# A Nanobody Against PuuR, Replacement by Replacement

The target is PuuR, a DNA-binding transcriptional repressor from Eubacteriales.

Target sequence, numbered straight along the chain: MIGKTLRDLRRKKGLSLRRLARETDLSHGFICDIEHGRCKPSIATLIVLANYFEVKPEFFLNTTVVNSDHKPELTGTDGQ

Starting nanobody sequence, numbered the same way: QVQLQESGGGLEQAGDSLRLSCAASGLTSDNYRIGWFRQAPGKEREFVAYIMWSLGSTYYTNSVKGRFTISRDNAKNTVYLQMNSLKPEDTAVYYCARQNVRYPPLAIEYYDYWGQGTQVTVSS

Structure prediction before any mutation:
Amino acid sequence: MIGKTLRDLRRKKGLSLRRLARETDLSHGFICDIEHGRCKPSIATLIVLANYFEVKPEFFLNTTVVNSDHKPELTGTDGQ
Amino acid sequence: QVQLQESGGGLEQAGDSLRLSCAASGLTSDNYRIGWFRQAPGKEREFVAYIMWSLGSTYYTNSVKGRFTISRDNAKNTVYLQMNSLKPEDTAVYYCARQNVRYPPLAIEYYDYWGQGTQVTVSS
Repeated sequence: MIGKTLRDLRRKKGLSLRRLARETDLSHGFICDIEHGRCKPSIATLIVLANYFEVKPEFFLNTTVVNSDHKPELTGTDGQ
Repeated sequence: QVQLQESGGGLEQAGDSLRLSCAASGLTSDNYRIGWFRQAPGKEREFVAYIMWSLGSTYYTNSVKGRFTISRDNAKNTVYLQMNSLKPEDTAVYYCARQNVRYPPLAIEYYDYWGQGTQVTVSS
């Protein structure tokens, strides 16, 4: 439930659709459509959202909202 | 143009405290993180801590958790690194840097603006 997970993360942080859209450089209509299940985000869009909310991309696919700030380790050449 | 300026470095003794400042100018939005990195002589630059400007979330490398605190002052466009219980191992040049929030938070290659650095020296 990518849309429910996104809405829950956004609301937990106190973000409006407009503010999230501005800060991620996505349209607020597109975010609204994702939250209501009217469209599926691309992998690239999921990665931007995951980086913004500081969660792993898999967080959106596993459907459970958690209060997580897990991040990749800094390893020099690995990770990106 | 984005500019970052560190200040507050100095010579301290082990166990002392020091506060670093990172003054930012030219930032036109809230969609960034400010990170502190440090580089000891002969070593690679390593991540210390970051703060996400918009949401205020923070993250620390394990060796500084519980000793260092990162914070921000929105009115001054300034990020602080409060360094308590200093150890000789904390001796380094400390840099602040900016990253767009679209990128992985710990990926140093996506920090695109850097300050000139401030020296912190901790004697035993």

Every structure, contact and verdict below comes from a model's prediction; nothing here has been measured in an experiment.

## CDR2 facing Tyr52 and Glu54

The first candidate carries p.Met52Arg/p.Asn100Ser and is compared with the starting nanobody, the first parent. Met52, in the binder's CDR2, packs against the target's Tyr52. Asn100, in CDR3, has no lasting contact with the target. The pair is strongly disfavored by the calculation, and the parent stays. The model cannot settle on a reliable placement for this candidate, so its new contacts cannot be read. One possible reason is charge: the binder's Arg33 already forms a salt bridge with the target's Glu54, and a second positive side chain nearby may compete with it. The two replacements are not tested apart.

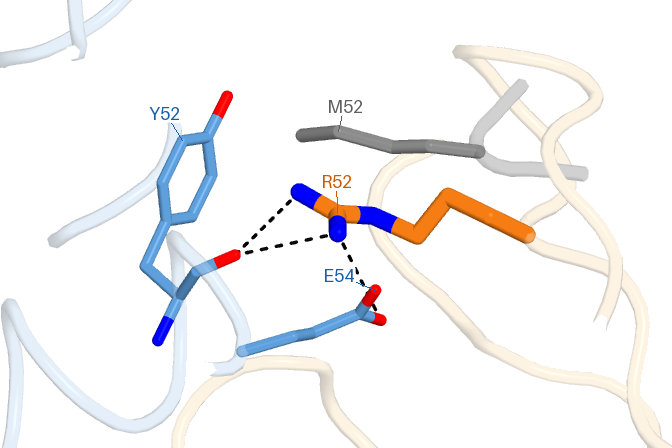
The p.Met52Arg replacement near target residues Tyr52 and Glu54, with the old side chain in gray, the new one in orange and the target's residues in blue. Only one of the repeated predictions is pictured each time, with dashes for its possible hydrogen bonds; only those that persist from model to model count as bonds in the text.

The next candidate, p.Tyr50Phe/p.Ser57Leu, changes two more CDR2 residues. In the parent, both Tyr50 and Ser57 hydrogen-bond to the target's Glu54, and Tyr50 also packs against it. Again the calculation strongly disfavors the change, and the parent is kept. No dependable pose emerges. Both replacements remove a hydroxyl group that was serving the acidic Glu54, which probably hurts, though the result cannot be divided between them.

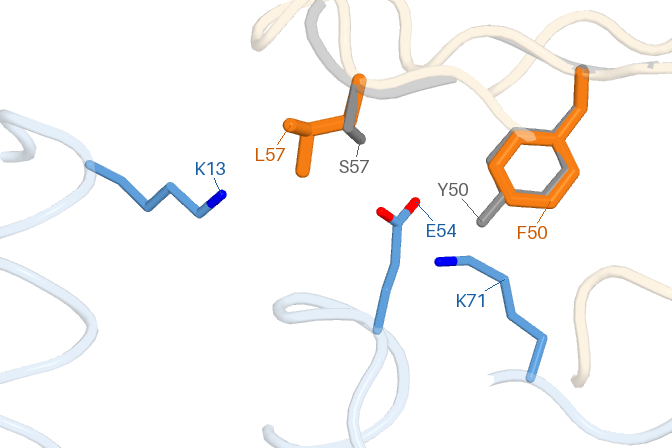
The p.Tyr50Phe/p.Ser57Leu variant laid onto the earlier design's pose, with target residues Lys13, Glu54 and Lys71.

## CDR1 beside Glu23

Attention moves to CDR1 with a single replacement, p.Asn31Ala. Asn31 packs against the target's Glu23, a helix residue. This candidate is favored by the calculation and becomes the new parent, so Ala31 is present in everything that follows. Ala31 still packs against Glu23. Its neighbor in the binder, Asp30, no longer sits close to Glu23 as it did before. Since both of those residues are negatively charged, relief of that repulsion may explain the gain.

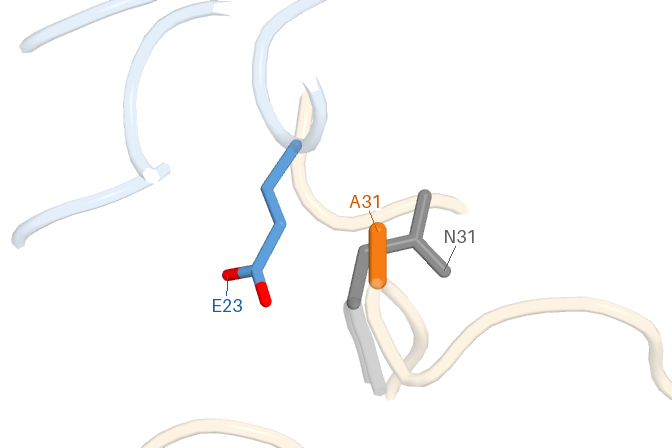
The p.Asn31Ala replacement beside target residue Glu23.

## CDR2 and CDR3 around Tyr52 and beyond

In the new parent, Leu55 of CDR2 packs against the target's Lys13, Leu15 and Tyr52. The candidate p.Leu55Trp puts a much larger, aromatic side chain there. It is disfavored by the calculation, and Leu55 remains. Trp55 keeps its contacts with Lys13 and Tyr52 and gains one with Phe53, but gives up Leu15. The added bulk may simply fit this surface less well than leucine does.

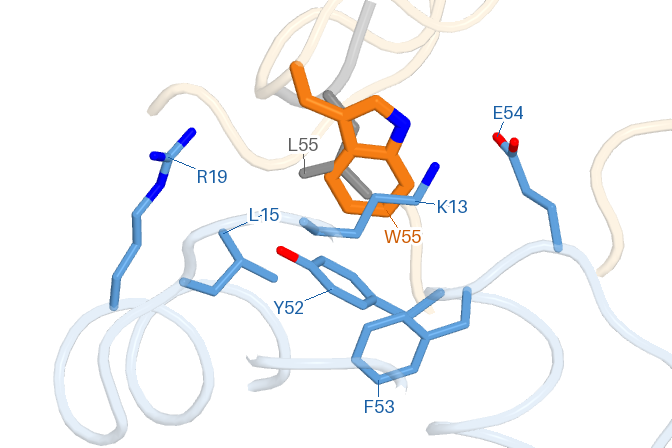
The p.Leu55Trp replacement among target residues Lys13, Leu15, Arg19, Tyr52, Phe53 and Glu54.

Leu106 lies in CDR3 and, in the current parent, makes no steady contact with the target. The replacement p.Leu106Lys swaps an apolar side chain for a positively charged one. The calculation neither favors nor disfavors it, and the parent is unchanged. Lys106 finds no steady partner either, so there is little contact to win or lose.

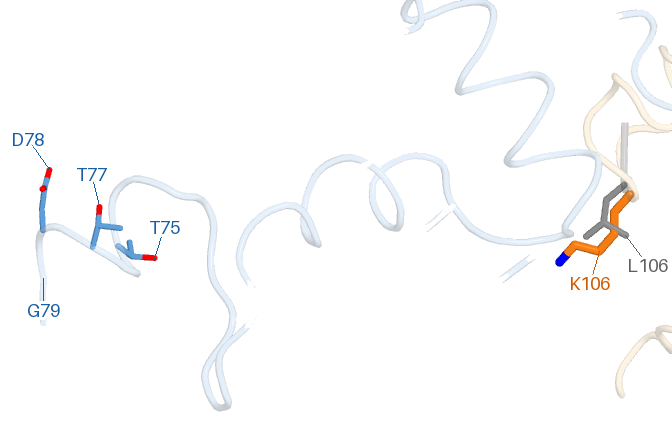
The p.Leu106Lys replacement near target residues Thr75, Thr77, Asp78 and Gly79.

The following candidate combines p.Met52Asn/p.Val101Ile. In this parent, Met52 packs against both Tyr52 and Glu54 of the target. Val101, in CDR3, packs against Tyr52 and also joins it through a hydrogen bond between the two backbones. Together the replacements are disfavored by the calculation, and neither is carried forward. Asn52 now hydrogen-bonds to Glu54 and packs against it but leaves Tyr52, while Ile101 keeps both of valine's contacts. Nothing in these contacts accounts clearly for the result; the extra size of isoleucine is one possibility.

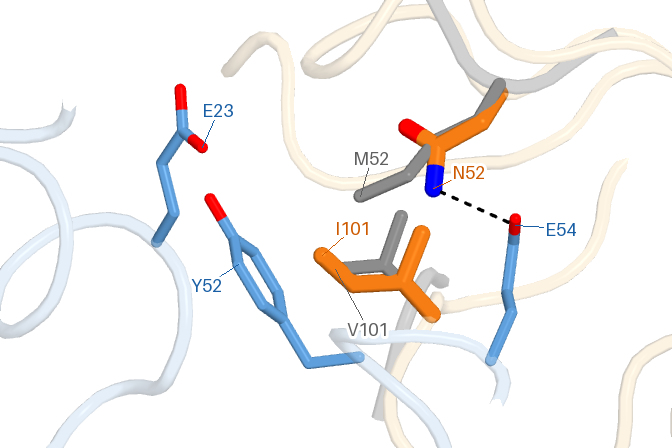
The p.Met52Asn/p.Val101Ile replacements near target residues Glu23, Tyr52 and Glu54.

Position 106 returns with p.Leu106Pro, again starting from a leucine without a steady target contact. This time the candidate is disfavored by the calculation, and Leu106 stays. Pro106 makes no steady contact either, so the contacts do not explain why it fares worse than lysine did.

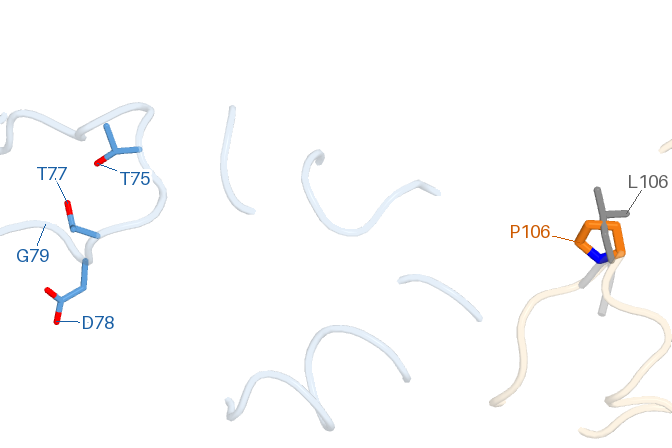
The p.Leu106Pro replacement near target residues Thr75, Thr77, Asp78 and Gly79.

Next, p.Met52Asn appears with a different partner, p.Ser57Thr. Met52 packs against the target's Tyr52 and Glu54, and Ser57 hydrogen-bonds to Glu54. By the calculation, the pair is on a par with the parent, which therefore remains in place. Asn52 exchanges its predecessor's packing for a hydrogen bond to Glu54, and Thr57 preserves the hydrogen bond that serine made. Threonine also carries a hydroxyl group, which likely explains why that contact survives.

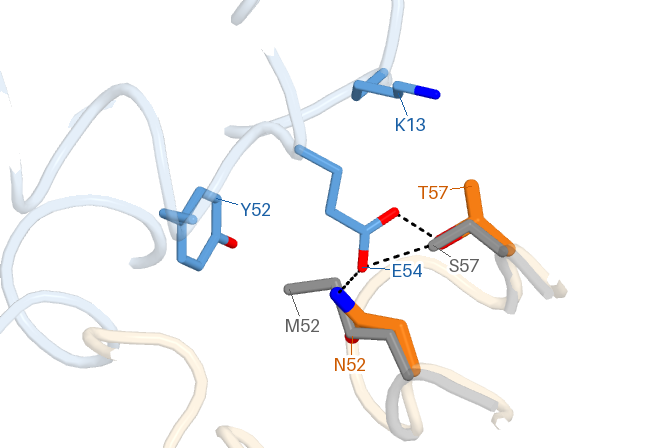
The p.Met52Asn/p.Ser57Thr replacements near target residues Lys13, Tyr52 and Glu54.

## The charged patch: Arg19, Glu23 and Glu54

Ser54 of CDR2 sits between two oppositely charged target residues. Its backbone hydrogen-bonds to Arg19, and its side chain hydrogen-bonds to both Arg19 and Glu23. The candidate p.Ser54His/p.Pro105Thr changes it along with Pro105 of CDR3, which only grazes Asn51 and Glu54. The calculation strongly disfavors the pair, and the parent holds. The complex has no trustworthy predicted pose. Histidine is much larger than serine and may not fit between the two charged residues, but the partner replacement leaves some doubt.

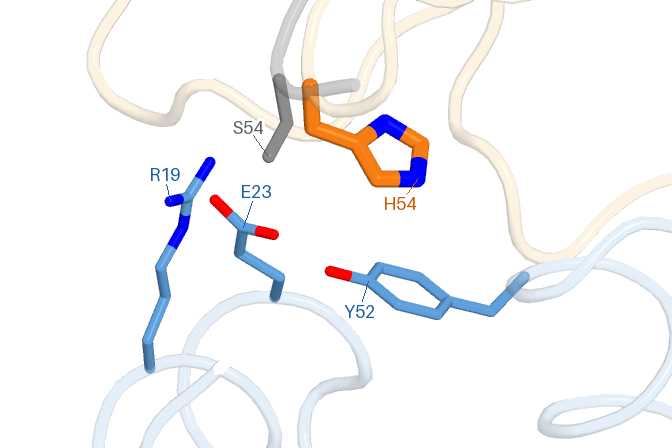
The p.Ser54His replacement near target residues Arg19, Glu23 and Tyr52.

In p.Ser57Ala/p.Leu106Ile, the first replacement affects the serine that hydrogen-bonds to Glu54, and the second affects the leucine that lacks a steady contact. The pair is disfavored by the calculation and is not kept. Ala57 makes only a marginal contact with Glu54, and Ile106 still has no steady partner. Loss of the serine hydroxyl is the likelier cause, although the pair does not prove it.

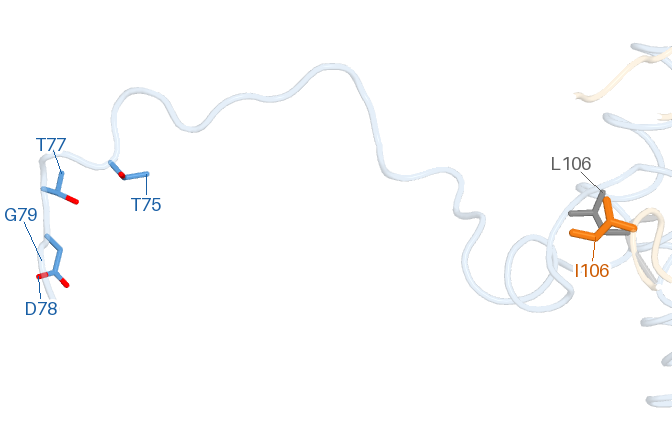
The p.Leu106Ile replacement near target residues Thr75, Thr77, Asp78 and Gly79.

Ser54 changes again in p.Ser54Glu/p.Tyr103Val. The serine's hydrogen bonds to Arg19 and Glu23 are at stake, while Tyr103 of CDR3 has just a slight contact with Asn51. This candidate is strongly disfavored by the calculation, so the parent continues. The model gives no placement that can be relied on. A negative charge could attract Arg19, but it would also repel Glu23, which may undo the benefit.

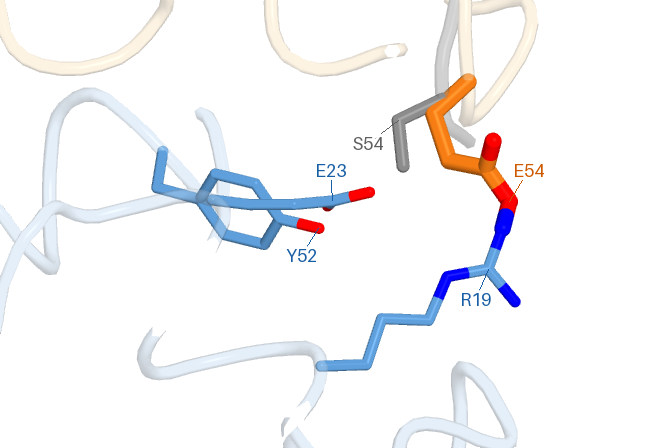
The p.Ser54Glu replacement near target residues Arg19, Glu23 and Tyr52.

A single CDR1 replacement comes next: p.Arg33His. In the parent, Arg33 forms a salt bridge with the target's Glu54, packs against it, and hydrogen-bonds through its side chain to the backbone of Asn51. The change is strongly disfavored by the calculation, and Arg33 stays. The predicted complex no longer has a well-defined pose. Histidine is shorter and less reliably charged than arginine, so it probably cannot replace this set of contacts.

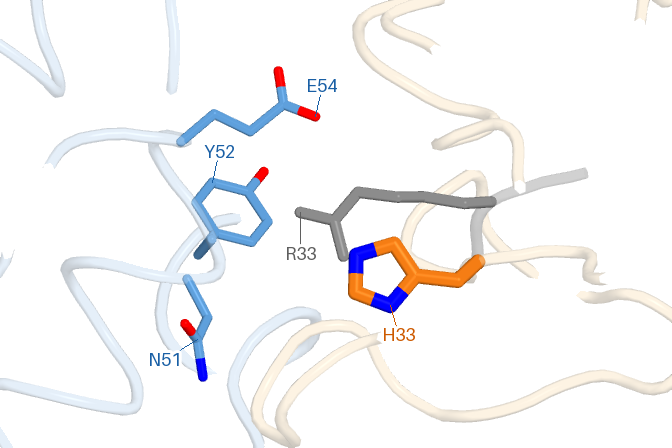
The p.Arg33His replacement near target residues Asn51, Tyr52 and Glu54.

The candidate p.Ser54Lys/p.Pro104Asn tests a positive charge at position 54, where serine hydrogen-bonds to Arg19 and Glu23. It also alters Pro104 of CDR3, which packs against Asn51. Once more the pair is strongly disfavored by the calculation, and both parent residues remain. The model is unsure how the two proteins would sit together. Lysine could attract Glu23 but would repel Arg19; the loss of proline may also contribute.

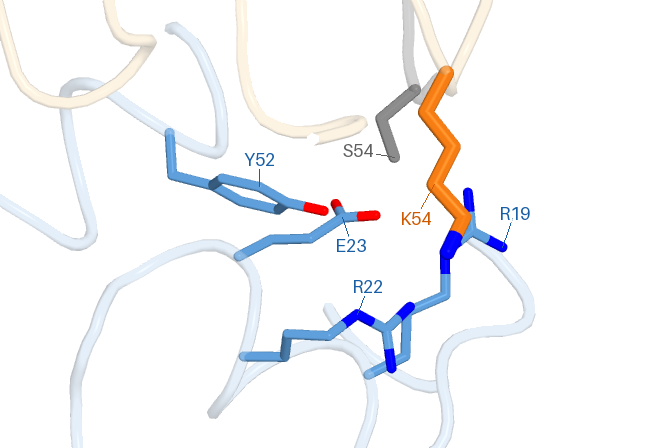
The p.Ser54Lys variant laid onto the earlier design's pose, with target residues Arg19, Arg22, Glu23 and Tyr52.

With p.Ser54Asp/p.Leu106Val, position 54 receives a shorter acidic side chain in place of the hydrogen-bonding serine, and Leu106, still without a steady contact, becomes valine. The calculation strongly disfavors this candidate, leaving the parent as it was. Here the new contacts are visible: Asp54 forms a salt bridge with Arg19 but lies close to the like-charged Glu23. Val106 has no steady contact. Elsewhere, the binder's Arg102 gains a salt bridge with Asp25 and loses its hydrogen bond to the backbone of Thr24. Repulsion from Glu23 may outweigh the new salt bridges.

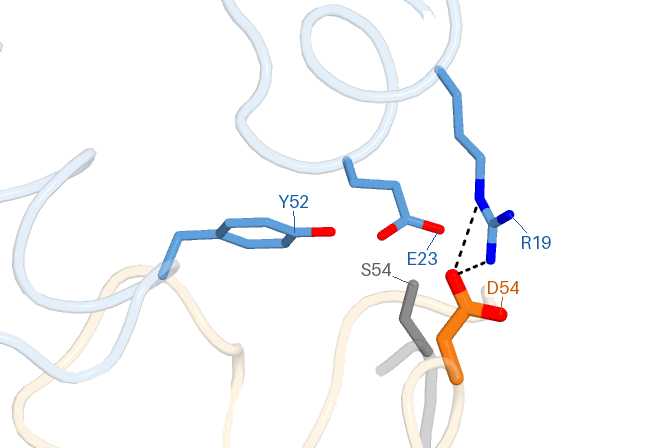
The p.Ser54Asp replacement near target residues Arg19, Glu23 and Tyr52.

## CDR3 over Asn51, and CDR2 over Glu54

Pro104 packs against the target's Asn51, and p.Pro104Arg changes it alone. The candidate is strongly disfavored by the calculation, so proline is retained. The binder shifts its position on the target, Arg104 finds no steady contact, and Arg33 no longer packs against Glu54. A long, charged side chain seems a poor substitute for a compact, apolar one here.

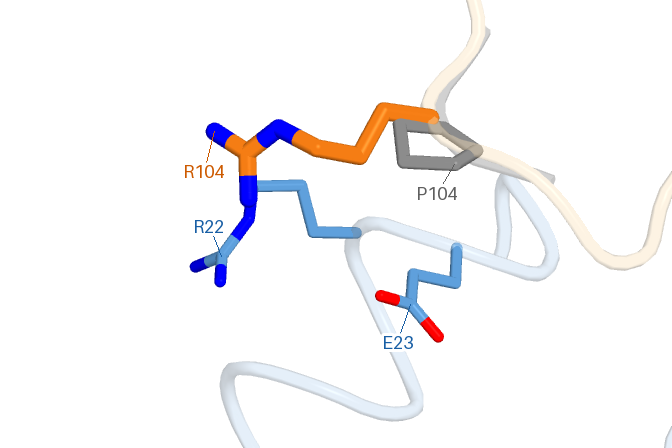
The p.Pro104Arg replacement near target residues Arg22 and Glu23, with the old binder laid onto the new pose.

The candidate p.Met52Asn/p.Ile108Glu pairs a familiar CDR2 replacement with a new one in CDR3. Met52 packs against Tyr52 and Glu54, whereas Ile108 has no steady contact with the target. The pair is favored by the calculation and becomes the parent. Asn52 hydrogen-bonds to Glu54 and packs against it; Glu108 still touches nothing steadily. The pose shifts, and Arg102 now packs against Asp25. Polar asparagine suits acidic Glu54, but the same replacement brought no gain with its two earlier partners, so the credit belongs to the pair.

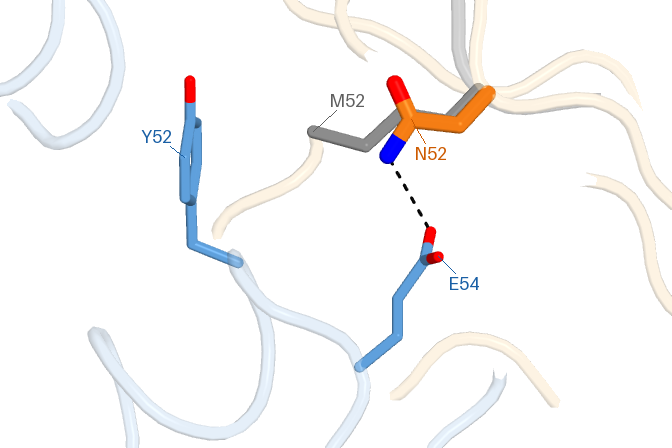
The p.Met52Asn replacement near target residues Tyr52 and Glu54.

## The best design

The overall best is this last parent, with p.Asn31Ala/p.Met52Asn/p.Ile108Glu relative to the start. It is strongly favored by the calculation over the starting nanobody, and its predicted interface carries moderate confidence.

Best design sequence: QVQLQESGGGLEQAGDSLRLSCAASGLTSDAYRIGWFRQAPGKEREFVAYINWSLGSTYYTNSVKGRFTISRDNAKNTVYLQMNSLKPEDTAVYYCARQNVRYPPLAEEYYDYWGQGTQVTVSS

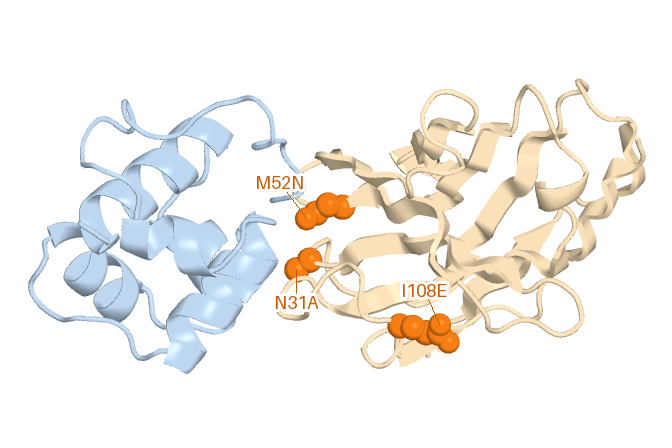
The whole final complex, with the target in pale blue, the binder in pale orange and the side chains that differ from the start shown as orange spheres.

## What this target wants from a binder

The predictions favor a binder that answers the target's charges with well-matched partners. Arg33 is the clearest case: it pairs with Glu54, and histidine alone in its place is strongly disfavored. Position 54, between Arg19 and Glu23, appears to need a small, neutral side chain that can hydrogen-bond. Histidine, glutamate, lysine and aspartate all fare much worse there, although each was tested with a partner.

Around Glu54, a hydroxyl at position 57 looks useful: threonine keeps the serine's hydrogen bond, while the pairs containing alanine or leucine are disfavored. Tyr50 also packs against Glu54, but its hydroxyl was never tested alone. Asparagine at position 52 can hydrogen-bond to Glu54, yet its value depends on what accompanies it.

On the less polar side, leucine at position 55 is preferred to bulky tryptophan, and compact Pro104 over Asn51 to arginine. Val101 holds Tyr52 through packing and its backbone, and Arg102 reaches Thr24, Asp25, Val48 and Asn51; Arg102 was never replaced, so its importance is only suggested by its contacts.

Beside Glu23, small Ala31 is favored over asparagine. Position 106 tolerates lysine but not proline, even without a steady contact. The main things to avoid are extra negative charge near Glu23, loss of the Arg33 pairing, and bulk where a small side chain already fits.